Designing a nanobody against an Actinomycetota DUF448 domain-containing protein

Target sequence: MDRPARIDFLAVIPVRTCIGCRRPAAKPDLVRLVWDTAAGAVRVDRRQVLPGRGCYLHPGCGAAVVKRRAVGRALRRVVDGEQVATLLAAEGLT

Starting nanobody: QVQLQESGGGLVQPGGSLRLSCAASGSISSSTVFGWYRQVPGKERELVATIDSRGNTLFADSARGRFTISRGNAKNTVYLQMNNLKPEDTAVYYCWSIDVDGGGATTWGQGTQVTVSS

Computed backbone of the complex, before any changes:
């Protein structure tokens, strides 16, 4: 019943840092944002599968993300603060 | 301190129109995004529309083509024009704002009831 390889697999959960509160969390508990090159805009990647540089936030950290202007810094892109705020509001993350 | 006050809700027949107003008062920066949400009892609030300081708008699919959002000349009043209303538009409508340069502060109004019924 107790198998070391299965235990190690279940214990290894990817961790990412929330760009709003700057604390680590399990990747599945976070929402991913990516730069969509085709659209020239930031996009929410709820399935966490889109290519490119991404960043992560807790669903409740949207206000902190806006305050810190954290998306542009994390994605290494110039992004508009009001466009980020609009996106996060539309996705229920503020 | 920011305060938001909605008005313009009421009872309307299917196919009718209503115009909601949201008056903002207090300390509001020029980088404030405004929006409208609605809530049906027992369901989560959902976004209807937003408008930013430059006049850019975003609409939920359910509102696109039927609703418009605008700001007054002084940009302290936000309007939601709702045309071709349907029974499924029945909800409490809330004005909302986030002040981007004001630390990401968000504010909600108290809500105004819209009822679309025969």
């Amino acid at each position: 019943m107790d198998r070391p390889a299965r235990i190690d697999f279940l214990a290894v959960i990817p961790v990412r840092t929330c760009i709003g509160c700057r604390r680590p969390a399990a990747k599945p508990d976070l929402v991913r944002l990516v730069w969509d090159t085709a659209a020239g805009a930031v996009r929410v990647d709820r399935r966490q599968v889109l290519p490119g540089r991404g960043c992560y936030l807790h669903p409740g950290c949207g206000a902190a993300v806006v305050k810190r202007r954290a998306v542009g810094r994390a994605l290494r892109r110039v992004v508009d603060g009001e466009q980020v705020a609009t996106l996060l509001a539309a996705e229920g993350l503020t | 301190q920011v305060q938001l006050q909605e008005s313009g809700g009421g009872l309307v027949q299917p196919g009718g129109s209503l115009r909601l107003s949201c008056a903002a008062s207090g300390s509001i920066s020029s980088s404030t995004v405004f929006g409208w949400y609605r809530q049906v009892p027992g369901k989560e609030r959902e976004l209807v529309a937003t408008i930013d300081s430059r006049g850019n708008t975003l609409f939920a699919d359910s509102a696109r083509g039927r609703f418009t959002i605008s700001r007054g000349n002084a940009k302290n009043t936000v309007y939601l024009q709702m045309n071709n209303l349907k029974p499924e538009d029945t909800a409490v409508y809330y004005c909302w704002s986030i002040d981007v340069d004001g630390g990401g502060a968000t504010t909600w109004g108290q809500g105004t009831q819209v009822t679309v019924s025969s």

The site was a mostly helical patch of the target. It combined a charged region (R69, D80 and E82) with small, uncharged side chains (V66, A85, T86, A89 and A90). The nanobody's CDR1 and CDR2 gathered around E82, CDR3 reached V66, R69 and A85, and framework residues met A89 and A90. Both chains are numbered sequentially, without an antibody numbering scheme.

Every structure and binding outcome here was computed, and none was measured. Each variant was built on, and compared with, the best design so far, called the template.

Variant 1. The binder mutations D52->N and G103->D came together. D52, in CDR2, had pressed against the target's similarly charged E82, while G103, in CDR3, grazed K67. Predicted affinity was higher, and this became the template. N52 still lay against E82, and D103 only brushed A63 and K67. Binder I98 traded target V66 for T94, and binder L58 loosened from T86. Relief of charge repulsion is a plausible reason, but neither mutation was tested alone.

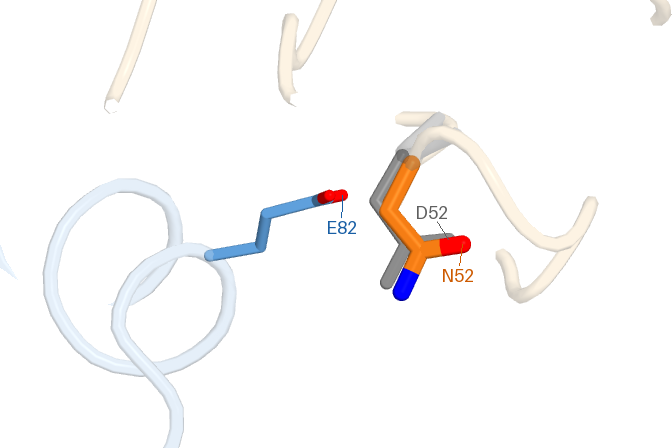
D52->N beside target E82, with the old side chain gray, the new one orange and target residues blue. Only one of the repeated predictions is pictured each time, with dashes for its possible hydrogen bonds; the description keeps to bonds found in a majority of the models.

Variant 2. R54->K in CDR2 was paired with A105->P in CDR3. R54 had formed a salt bridge with target D80, and A105 had scarcely reached A63. The variant ranked far worse, with no reliable binding pose. Lysine may have replaced arginine poorly, or proline may have distorted the loop; the two effects could not be separated.

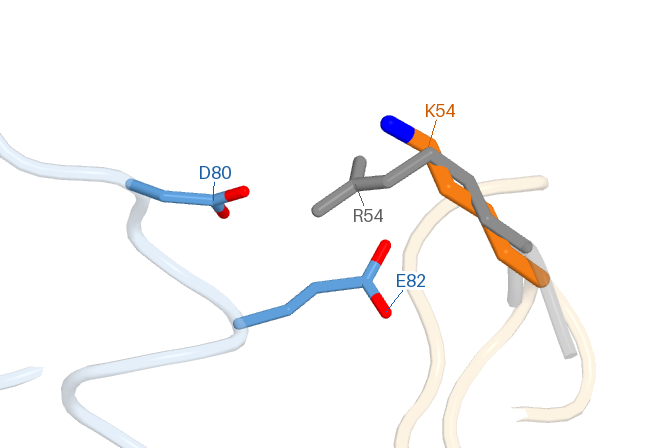
R54->K with target D80 and E82.

Variant 3. I98->F changed a CDR3 residue that rested on target A85 and T94. Predicted affinity was much lower, and the complex could not be modelled with confidence. The rigid ring probably did not fit the space that isoleucine filled.

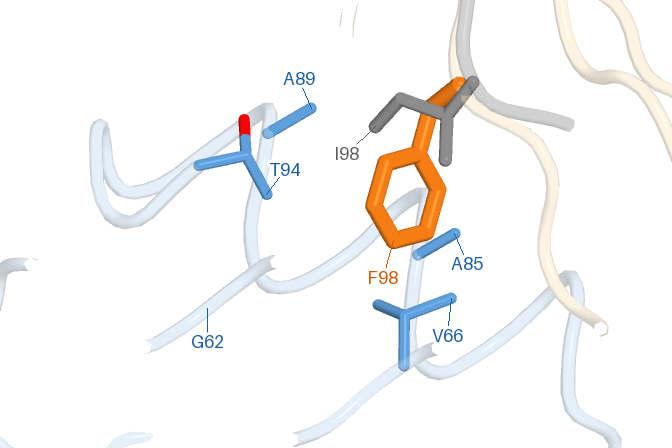
I98->F laid onto the template's pose, with target G62, V66, A85, A89 and T94.

Variant 4. T50->Q replaced a CDR2 threonine lying against target T86. This ranked far below the template and yielded no trustworthy pose. A short, branched side chain may suit this close approach to the helix better than a long amide.

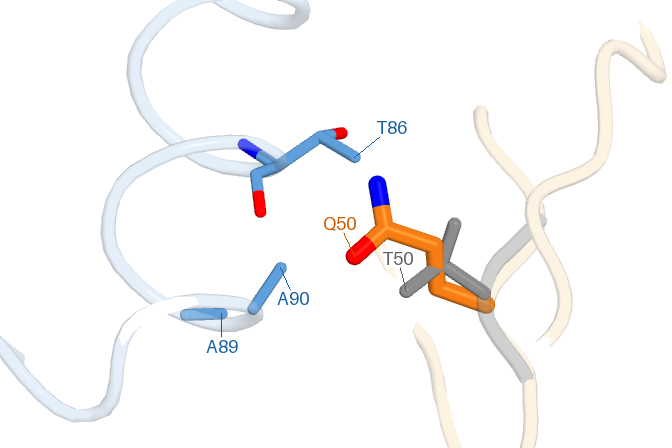
T50->Q laid onto the template's pose, with target T86, A89 and A90.

Variant 5. S31->R altered a CDR1 serine that only skimmed target E82. The modelled interaction got stronger, and the mutation was carried forward. R31 made salt bridges with D80 and E82, although it also approached the positive R69, and binder V100 lost contact with V66. A longer polar side chain could presumably engage an acidic patch that serine hardly reached.

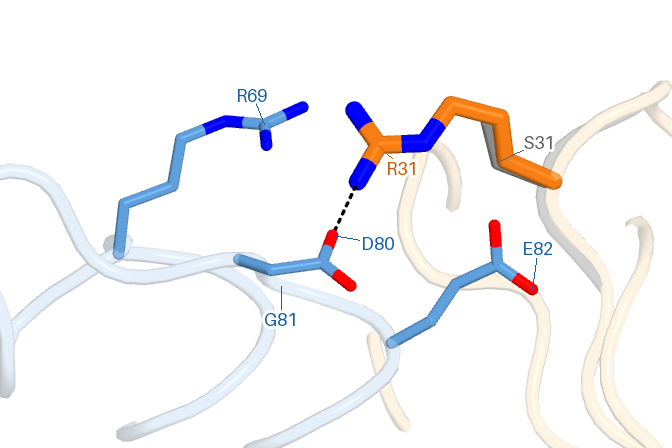
S31->R with target R69, D80, G81 and E82.

Variant 6. In CDR2, L58->F replaced a leucine in faint contact with target T86 and A90. Predicted affinity fell sharply. F58 settled on A90, but binder R31 lost its salt bridge with D80. Accommodating the ring may have disturbed the fit elsewhere.

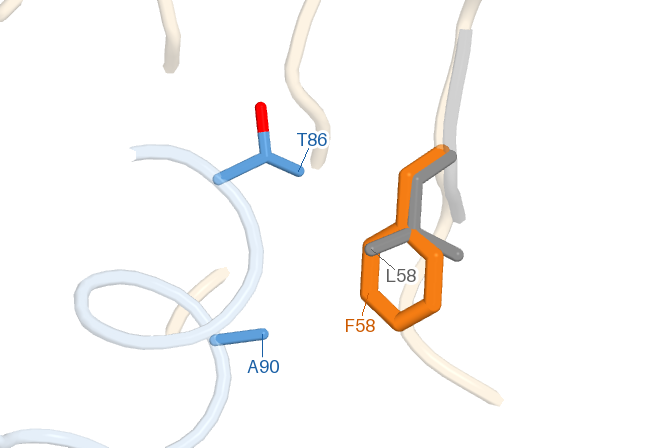
L58->F with target T86 and A90.

Variant 7. I98->L exchanged the CDR3 isoleucine on target A85 and T94 for its isomer. The variant ranked far worse, and no dependable pose emerged. Since size and hydrophobicity were essentially unchanged, isoleucine's branching next to the backbone probably mattered.

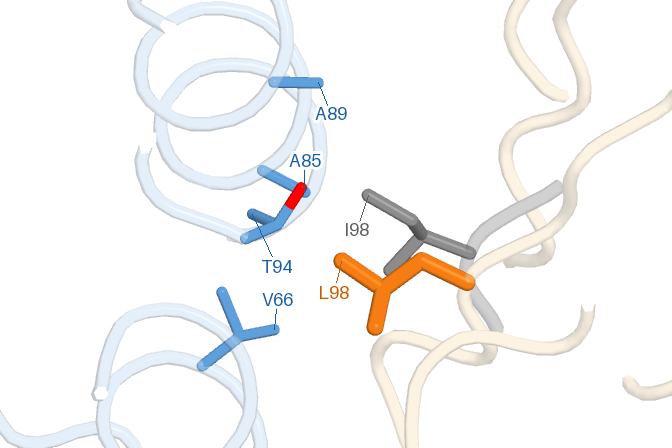
I98->L with target V66, A85, A89 and T94.

Variant 8. V33->I lengthened a CDR1 side chain that sat against target E82. Predicted affinity was about the same, so the template kept valine. I33 reached A85 and T86 as well as E82, while binder N52 lost its contact with E82. The gain and the loss may have cancelled.

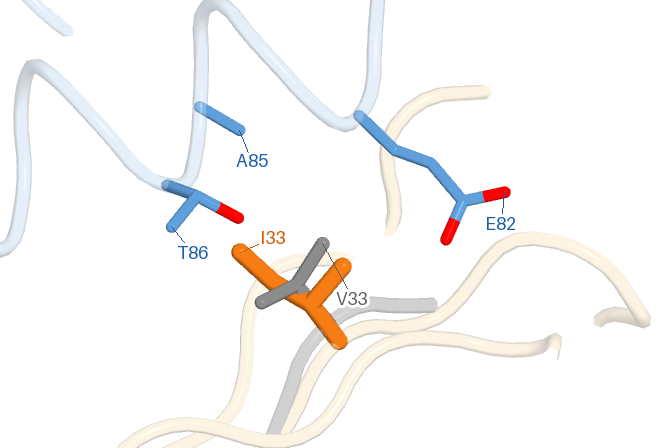
V33->I with target E82, A85 and T86.

Variant 9. N52->R put a positive charge where the CDR2 asparagine leaned on target E82. The modelled interaction became much weaker. Yet R52 kept the E82 contact and added a salt bridge with D80, so the contacts did not explain the result. Crowding near the binder's own R31 and R54 was one possibility.

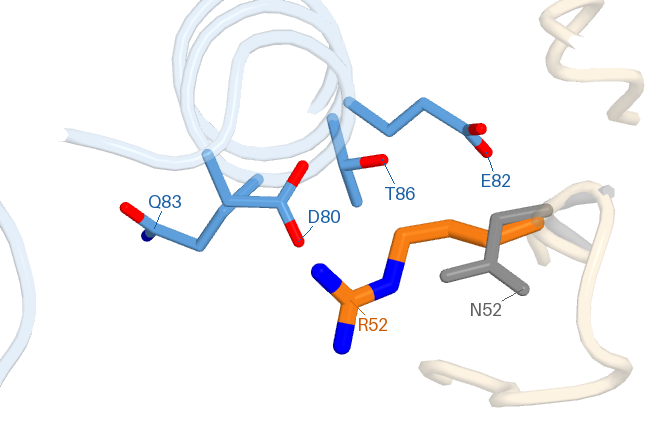
N52->R with target D80, E82, Q83 and T86.

Variant 10. I98->W placed the largest side chain where isoleucine met target A85 and T94. It ranked far worse. W98 spread across G62, A63, A85, L88, A89 and T94, and the binder shifted. Binder N52 gained a hydrogen bond to T86, but R31 lost its bridge to D80 and V33 moved from E82 to A89. The ring apparently found room only by displacing the binder, again suggesting a need for isoleucine's shape.

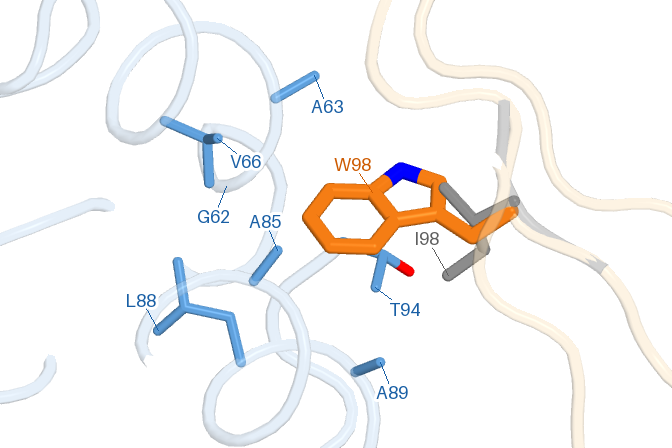
I98->W, with the old binder laid onto the new pose, among target G62, A63, V66, A85, L88, A89 and T94.

Variant 11. T106->M removed a CDR3 threonine that was hydrogen-bonded to target T94. Predicted affinity rose, making this the new template. M106 lay across A89 and T94, while binder I98 gave up its T94 contact. Covering this surface with a flexible nonpolar chain was probably worth more than the hydrogen bond, for which water could compete.

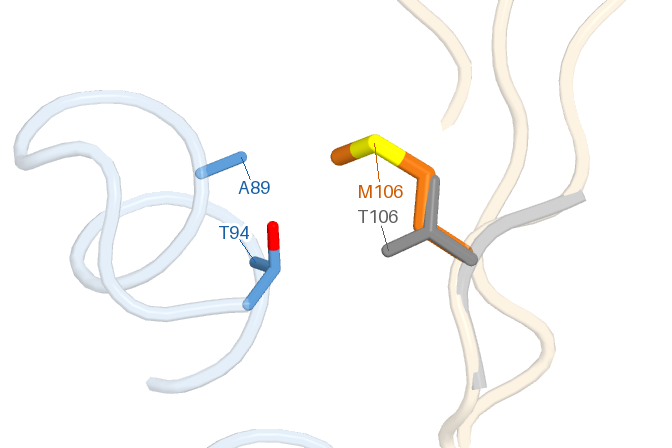
T106->M with target A89 and T94.

Variant 12. L58->I changed the CDR2 leucine that lightly touched target T86 and A90. The ranking was essentially unchanged, and leucine stayed. I58 rested on T86. This position seemed to accept either aliphatic isomer, unlike the larger phenylalanine.

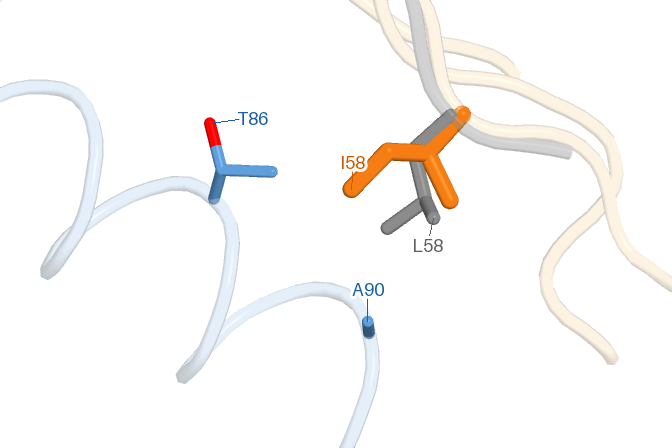
L58->I with target T86 and A90.

Variant 13. S53->K replaced a CDR2 serine that bonded to target E82 through both its backbone and its hydroxyl. The variant ranked worse. K53 touched E82 without those hydrogen bonds or a salt bridge, and binder V100 lost a backbone hydrogen bond to R69. Serine's hydrogen-bond geometry likely mattered more than an opposite charge.

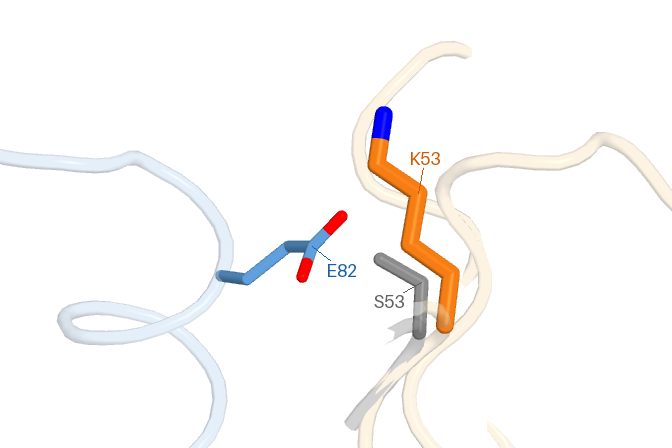
S53->K with target E82.

Variant 14. T50->N substituted a short amide for the CDR2 threonine against target T86. Predicted affinity was lower. N50 hardly reached T86. Together with the glutamine result, this suggested that threonine's compact shape and methyl group suited the spot better than either amide.

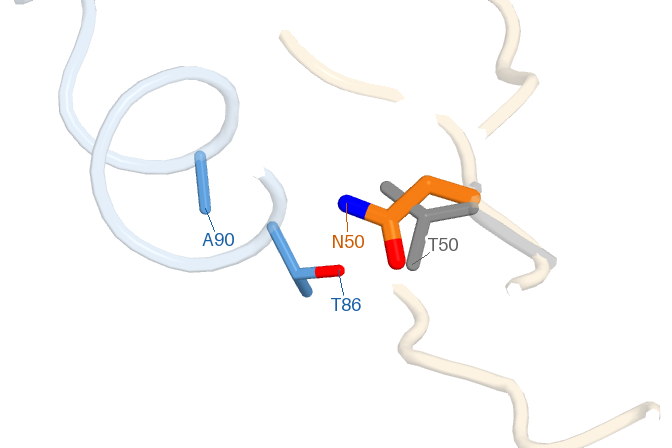
T50->N with target T86 and A90.

Variant 15. G104->V added a side chain where CDR3 passed lightly over target A63, V66 and K67. The modelled interaction weakened greatly. V104 pressed on V66 and K67, and binder R31 gained packing on E82, but V100 lost its backbone hydrogen bond to R69. The loop may have needed glycine's small size or backbone freedom.

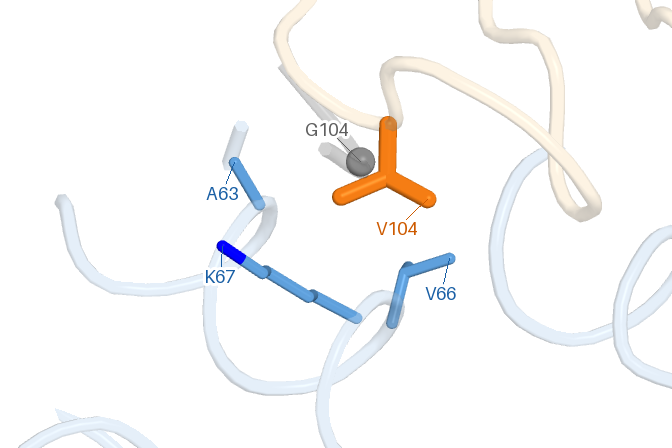
G104->V with target A63, V66 and K67.

Variant 16. R31->Q neutralized the CDR1 arginine, which in this template bridged to target D80 and lay near R69. Predicted affinity hardly moved, and arginine was retained. Q31 packed against E82 instead. Losing the salt bridge may have been offset by that packing and by reduced repulsion from R69, so positive charge seemed dispensable here.

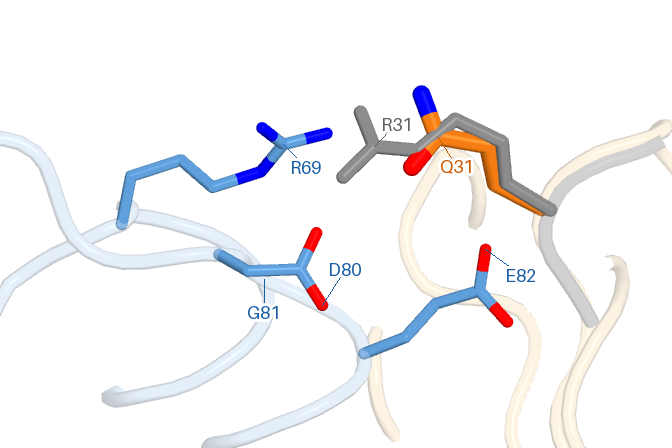
R31->Q with target R69, D80, G81 and E82.

The best design overall was variant 11, carrying S31->R, D52->N, G103->D and T106->M. It ranked far better than the starting nanobody, and its interface was predicted with confidence.

Final nanobody: QVQLQESGGGLVQPGGSLRLSCAASGSISSRTVFGWYRQVPGKERELVATINSRGNTLFADSARGRFTISRGNAKNTVYLQMNNLKPEDTAVYYCWSIDVDGDGAMTWGQGTQVTVSS

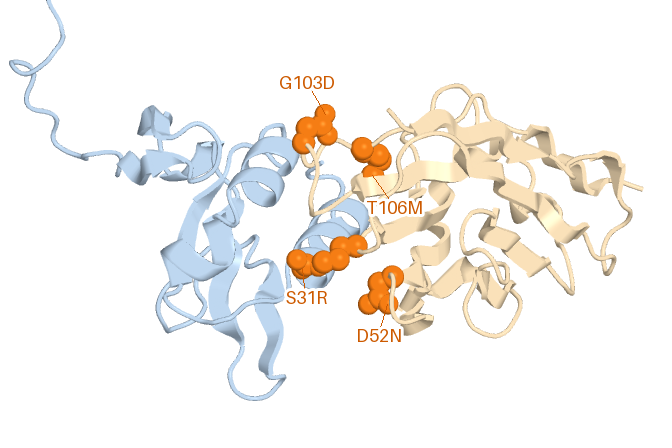
The final complex, with the target pale blue, the binder pale orange and the side chains that differ from the start as orange spheres.

Around the target's D80 and E82, the predictions favored a long polar residue at binder position 31 (arginine or glutamine), valine or isoleucine at 33, and a hydrogen-bonding serine at 53. Neutral asparagine was preferred at 52, although its gain over aspartate came alongside G103->D. Target R69 was held by binder D101 and the backbone of V100.

Along the target's A85, T86, A89, A90 and T94, the predictions favored closely fitted side chains on the binder: threonine at 50, leucine or isoleucine at 58, isoleucine at 98 and methionine at 106. Binder Y37, L47 and W96 also met this surface but were never varied. The models disfavored aromatic rings at 58 and 98, leucine at 98, amides at 50, arginine at 52, lysine at 53 and valine in place of G104. Extra bulk or charge that disturbed the existing fit was best avoided, even when it added contacts.